Designing a minibinder against a bacterial plasmid stabilization protein

The site on this bacterial plasmid stabilization protein posed a problem of mixed chemistry. Its largely helical surface combined small residues, exposed hydrophobic side chains and carboxylates, and burying greasy groups is favorable whereas burying an unpartnered charge is costly. All structures and binding effects described here were computed, not measured.

Target sequence: MKIIWSPLSLERAGEIADYIALDKTTAAVEWIEALFDKVEILKSSPEIARIVPESSREDIRELLFGNYRIVYLVNQNQISILTIRHGKQIMPIDELQA

Starting 85-residue minibinder: MKEIILYEFKKGKELAKKVDKEKTSKELRKEGRKLVQILFHIYALYQLGPYPYGKNLSEEEVKKKAEELFKILEKIRKKIEKLMQ

A model of the two together, with the target as the first chain:
Amino acid sequence: MKIIWSPLSLERAGEIADYIALDKTTAAVEWIEALFDKVEILKSSPEIARIVPESSREDIRELLFGNYRIVYLVNQNQISILTIRHGKQIMPIDELQA
Amino acid sequence: MKEIILYEFKKGKELAKKVDKEKTSKELRKEGRKLVQILFHIYALYQLGPYPYGKNLSEEEVKKKAEELFKILEKIRKKIEKLMQ
């Protein structure tokens, strides 16, 4: 199974890493490494997470990672990382497109 | 064929020259954040694998080069600690 990161998901991850780096740059790198390790789990366990309640779709799921929601789409052949949001942010529906 | 990962590594190594010359905590933090973004791009490009720009490098080679950049980031952290009041 293949993991595809959308441009939006990479932009969000970079913004979060930059935010963490304002406080401590080594912590930001550790967060980046942990993020990619966490997402890698989806290759072997794509159903590990719950559906996104805002989407009403069973193929859109979220993986909890600290205070963040990693939102992804599941197809038979690939997993698409759609966006990453803070847990209290409203989920824009247009970010849930592949 | 363009190797974007190698370009990011080059950017990180050039940044090390600026770090050696920087004398203020403010500028060192700025360079540290740039290096964090460079490392983020390297990890993203490597993990994606579907882009042609990173497929020619082994996982071990990418990891080793990323460790070189992380050592520069630790140098930045230590210099900032020495400058802190």

The starting binder could not be placed reliably on the target. Each variant was made from, and compared with, the working design, meaning the best one so far.

1. L48→F had a predicted loss as its consequence for complex formation. Neither leucine nor phenylalanine at this position in the binder's second helix gave a trustworthy complex, so there were no contacts to explain the decline.

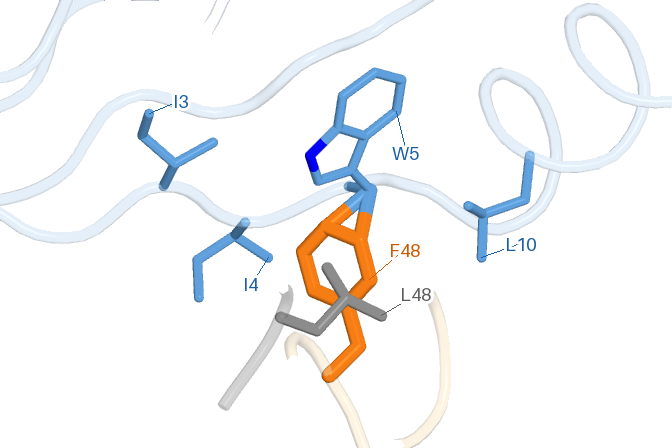
L48→F near target I3, I4, W5 and L10, with the old side chain gray, the new one orange and target residues blue. In every panel, a dashed line is a polar contact in that particular model; the text goes by what most predictions agree on, which may be fewer bonds.

2. For Q47→Y, the computed call was far better. A defined complex emerged, with the tyrosine, also in the second helix, lying against target F36 and E40. Its ring presumably offered the exposed phenylalanine a broader nonpolar partner than glutamine had. This became the working design.

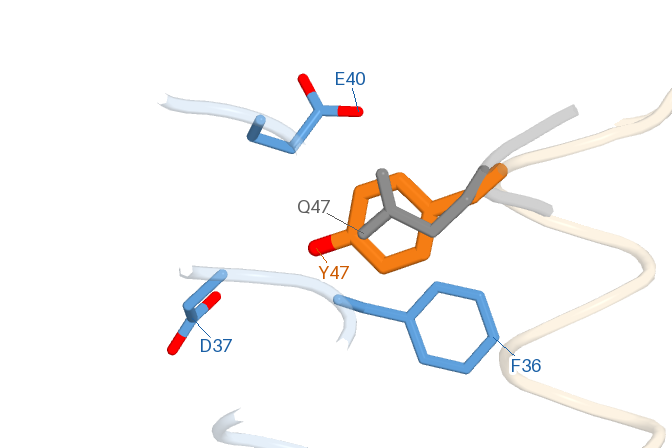
Q47→Y with target F36, D37 and E40.

3. A44→L, compared with the working design, was predicted to reduce affinity. The alanine, one helical turn before binder position 47, only grazed target L10 and F36, whereas leucine pressed against both. More contact was no benefit here, perhaps because the larger side chain crowded the helices. Alanine stayed.

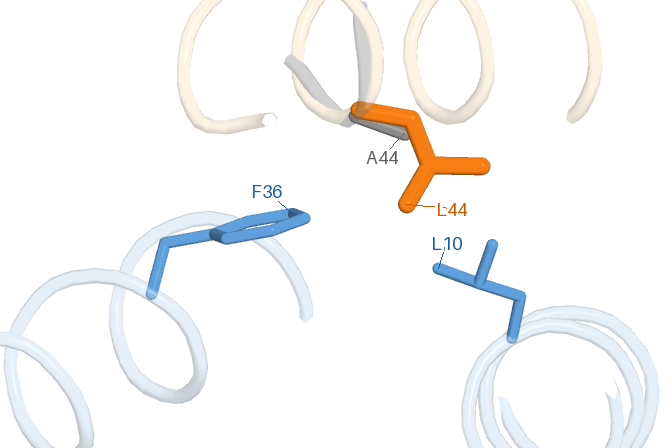
A44→L between target L10 and F36.

4. All told, the F40→Y variant bound about as well in the model. In the middle of the second helix, the phenylalanine rested on target A13, G14, I32 and F36. Tyrosine kept these contacts and hydrogen-bonded to the backbone of target L10. That bond may only have repaid the cost of taking the hydroxyl out of water, and the mutation was not kept.

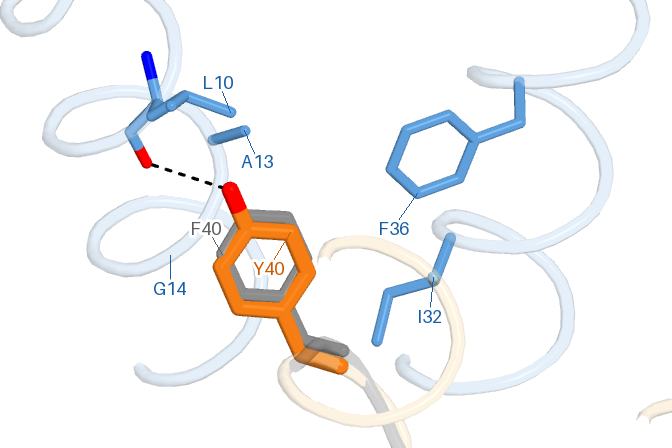
F40→Y among target L10, A13, G14, I32 and F36.

5. With R33→K, predicted binding dropped sharply. The arginine, early in the second helix, had formed a salt bridge with target D18 and leaned on A21 and L22. Lysine retained the charge, yet the complex became indeterminate. Positive charge alone was apparently insufficient, and the slimmer lysine may have covered this patch poorly.

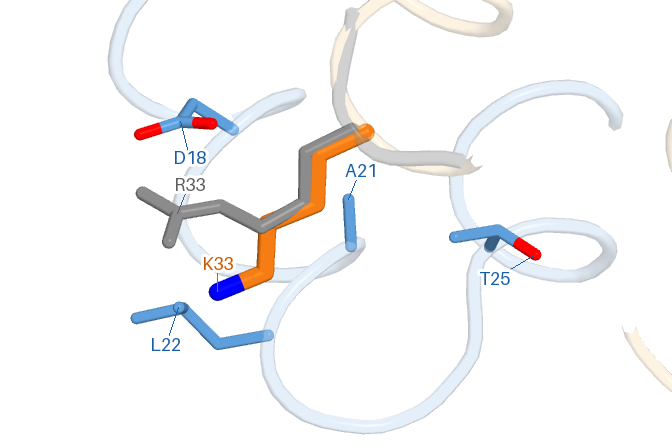
R33→K, overlaid on the earlier design's pose, with target D18, A21, L22 and T25.

6. Y53→A brought a large predicted gain in complex formation. The tyrosine, in a binder loop, had made no persistent target contact, while the alanine settled against target I4 and W5 and the binder shifted. F9 in the binder's first helix gained contact with target V29 and E33, and binder K13 with V29. Binder Y43 lost its hydrogen bond to target E33, and binder F70 left T26 and V29. Removing the ring probably allowed a better overall seating. The working design now carried Q47→Y + Y53→A.

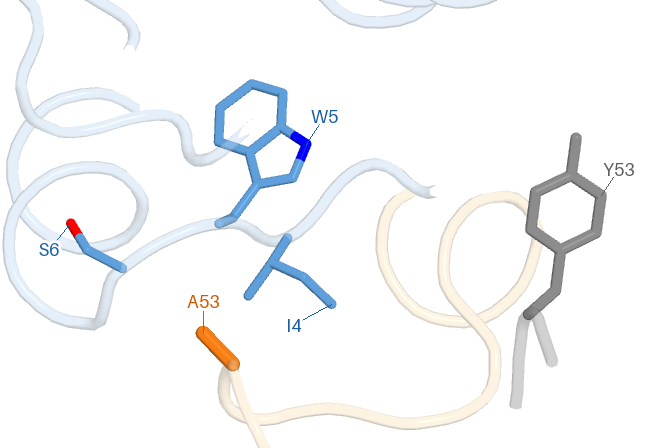
Y53→A, with the old binder overlaid on the new pose, beside target I4, W5 and S6.

7. The computed verdict on F40→Y + A44→T + Y47→Q was better. Binder Y40 hydrogen-bonded to the target L10 backbone and stayed on A13, G14 and I32, though not F36. Threonine skimmed target L10 and F36, where alanine had sat firmly against F36. The restored glutamine kept contact with F36 but gave up the tyrosine's contact with target E40 and hydrogen bond to D37, and binder L39 left target V29. These changes did not obviously explain the gain, and no single mutation could be credited. The working design became F40→Y + A44→T + Y53→A relative to the start.

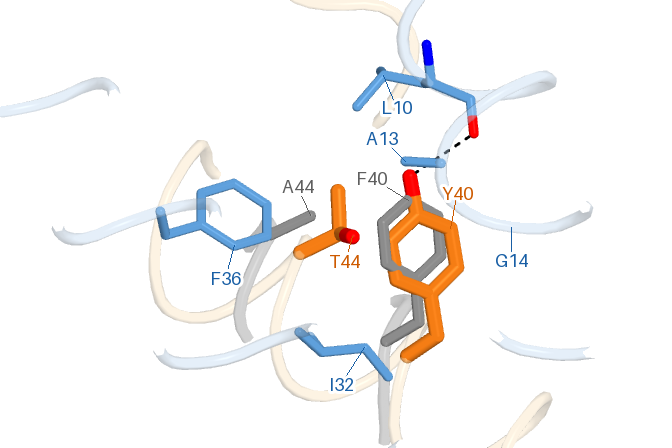
F40→Y and A44→T with target L10, A13, G14, I32 and F36.

8. T44→A was predicted to preserve affinity. Threonine's light contact with target L10 and F36 shrank to F36 alone, while binder Y40 moved against F36. Either small residue seemed to fit this gap. Threonine remained in the working design.

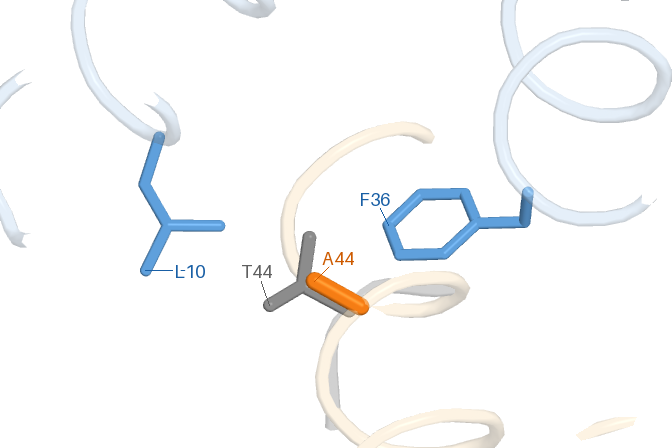
T44→A beside target L10 and F36.

9. Overall, the K23→Y variant bound much the same in the model. Neither residue at this binder loop position engaged the target consistently, so exchanging a charge for a ring presumably mattered little. Lysine was retained.

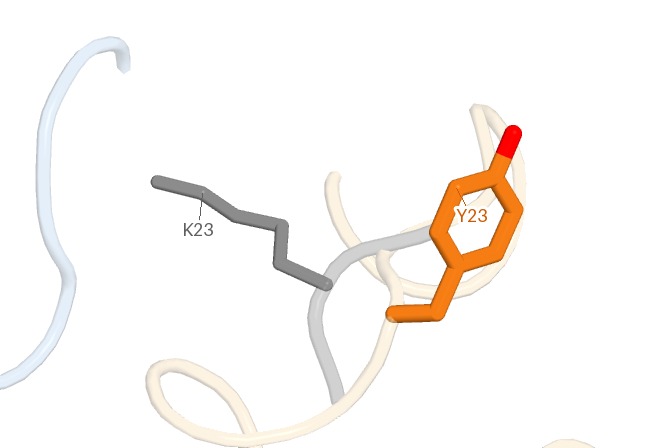
K23→Y, with the old binder overlaid on the new pose and no target residue near enough to draw.

10. With Q37→S, modelled binding held steady. From the second helix, glutamine had hydrogen-bonded to the backbone of target G14. The shorter serine merely brushed target D18, and binder R33 lost its salt bridge to that aspartate. Neither polar interaction appeared essential, but the mutation was not adopted.

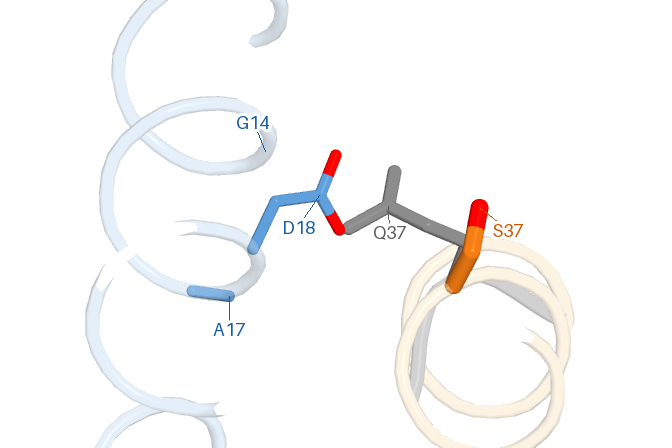
Q37→S near target G14, A17 and D18.

11. Y51→W produced a large predicted loss in complex formation. The binder shifted on the target, although neither ring at this loop position made a lasting target contact. Direct contacts therefore offered no explanation, and an effect on the loop's shape was only a possibility.

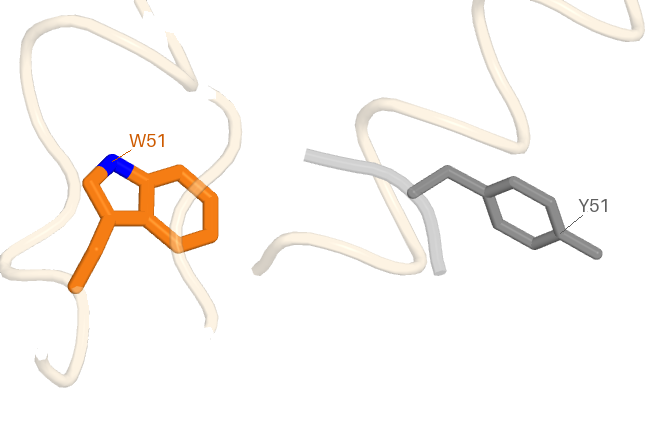
Y51→W, with the old binder overlaid on the new pose and no target residue within drawing range.

12. For R33→L, the computed call was no real difference. Leucine gave up the salt bridge to target D18 but still covered A21 and L22. Binder Q37 traded its hydrogen bond to the target G14 backbone for contact with D18. Taken with the lysine result, this suggested that filling the nonpolar patch mattered more than charge. Arginine stayed.

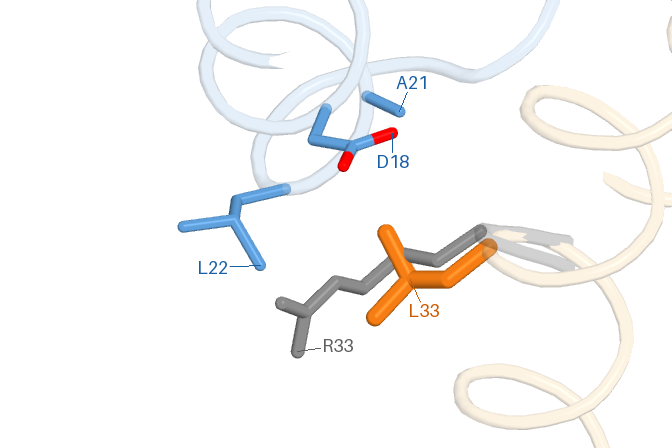
R33→L with target D18, A21 and L22.

13. L48→F, now compared with a well-seated working design, was predicted to reduce affinity greatly. Leucine had nestled among target W5, L10 and F36, and with phenylalanine no reliable complex remained. This hydrophobic cluster probably accommodated a branched aliphatic side chain better than a larger, rigid ring, in line with variant 1.

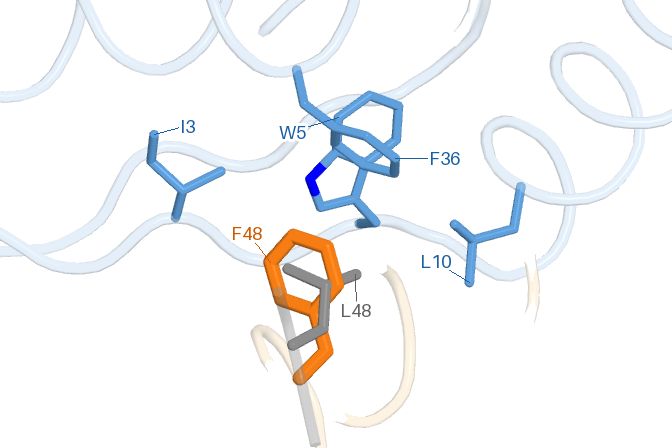
L48→F among target I3, W5, L10 and F36.

14. On balance, the K23→D + Y51→W + A53→E variant bound no differently in the model. None of the new loop residues held onto the target. The alanine's by now faint contact with target W5 disappeared, and binder R29 gained a hydrogen bond to the backbone of the target's own D23. The tryptophan that had been so damaging alone was tolerated here, for reasons the contacts left unclear. The set was not kept.

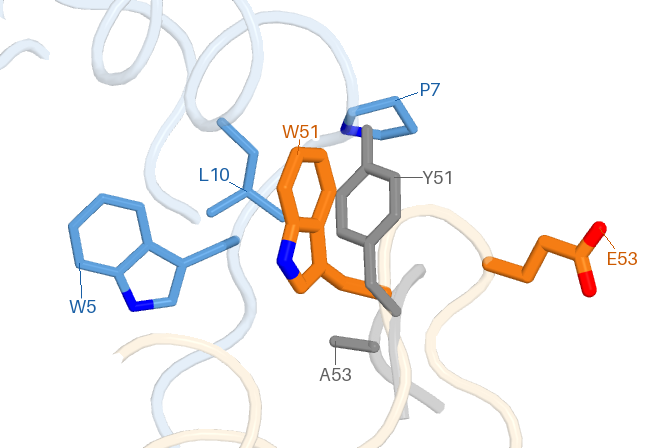
Y51→W and A53→E near target W5, P7 and L10.

15. With K13→R, predicted binding stayed level. Both side chains reached from the first helix to lie along target V29 and E33 and form a salt bridge with E33. A long, positively charged residue of either kind seemed adequate, and lysine was retained.

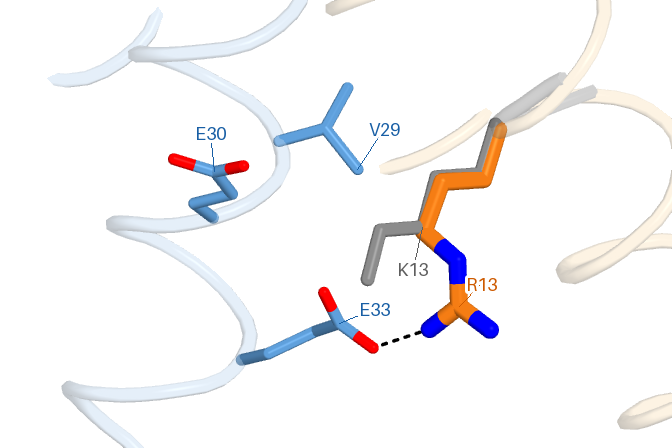
K13→R with target V29, E30 and E33.

16. Y40→F + K79→R + M84→I made no appreciable predicted difference to complex formation. Phenylalanine replaced the hydrogen bond to the target L10 backbone with nonpolar contact to that residue, and still covered A13, G14 and I32. Binder A16 gained contact with target T26, and binder T44 closed on L10. Positions 79 and 84, in the third helix, stayed clear of the target. As in variant 4, the hydroxyl looked optional, and the working design was unchanged.

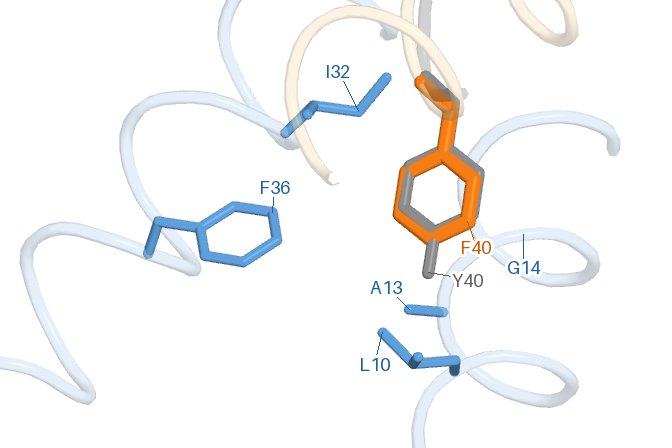
Y40→F with target L10, A13, G14, I32 and F36.

17. The computed verdict on D20→E + R33→K + Y40→F was far worse. No dependable complex survived. Binder D20, in the first helix, had lain against target K24 and T25 and hydrogen-bonded to the backbone and side chains of T25 and T26, an arrangement a longer glutamate might disturb. However, R33→K had already been damaging alone in an earlier design, so the glutamate's share was unknown. Phenylalanine, tolerated before, was the least likely cause.

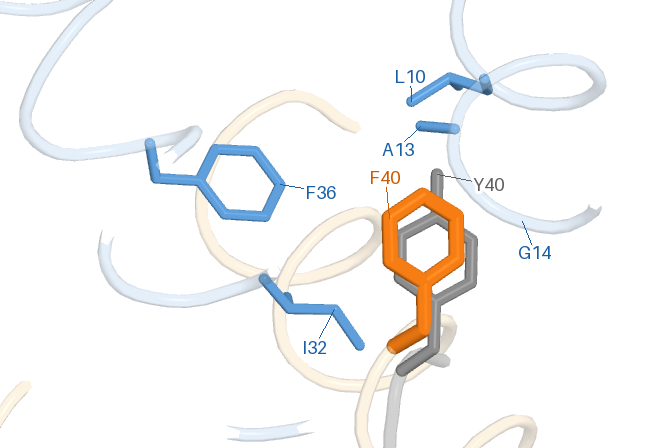
Y40→F beside target L10, A13, G14, I32 and F36.

18. K13→E + R33→G + L48→Y was predicted to reduce affinity severely. The binder lost its defined placement, and each mutation was a plausible contributor. Glutamate put a like charge where lysine had paired with target E33, glycine removed the cover over target A21 and L22 and could weaken the helix, and tyrosine brought a ring to target W5, L10 and F36. Their effects could not be separated.

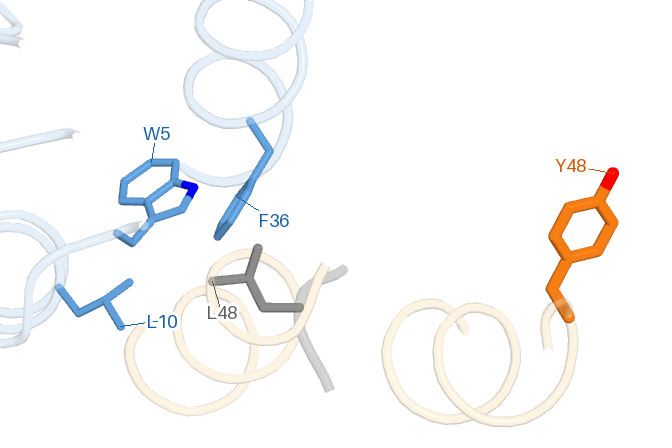
L48→Y, overlaid on the earlier design's pose, with target W5, L10 and F36.

19. All told, the R33→A variant bound far more weakly in the model. The arginine's contacts with target D18, A21 and L22 gave way to an unresolved complex. Since uncharged leucine had been tolerated, the likelier cause was the loss of side-chain bulk against A21 and L22.

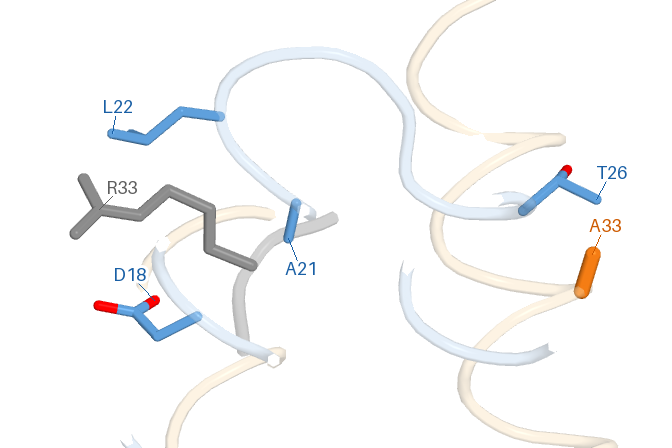
R33→A, overlaid on the earlier design's pose, with target D18, A21, L22 and T26.

The best design overall was variant 7, carrying F40→Y + A44→T + Y53→A. It was predicted to bind far better than the start, with a confidently modelled interface.

Final sequence: MKEIILYEFKKGKELAKKVDKEKTSKELRKEGRKLVQILYHIYTLYQLGPYPAGKNLSEEEVKKKAEELFKILEKIRKKIEKLMQ

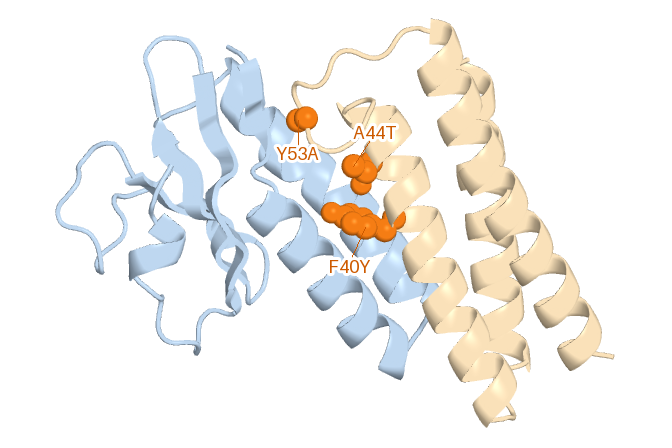
The whole final complex, with the target pale blue, the binder pale orange and side chains that differ from the start as orange spheres.

The predictions favored a second helix whose side chains matched the target's nonpolar patches in size. That meant arginine or leucine at binder position 33 over target A21 and L22, tyrosine or phenylalanine at 40 over A13, G14 and I32, alanine or threonine at 44, and leucine at 48 among W5, L10 and F36. Binder V36 covered target A17, A21, T25 and A28, and binder Y43 covered I32, E33 and F36, though neither was varied. Tyrosine at 47 helped establish a complex, but glutamine served in the final one.

On the first helix, the models favored lysine or arginine at 13 opposite target E33, with binder F9 against V29 and E33. Binder D20 hydrogen-bonded to target T25 and T26, although it was never changed alone. In the loop, alanine at 53 was much preferred to tyrosine. The changes to avoid, by prediction, were lysine or alanine at 33, leucine at 44, phenylalanine at 48 and tryptophan at 51 on its own.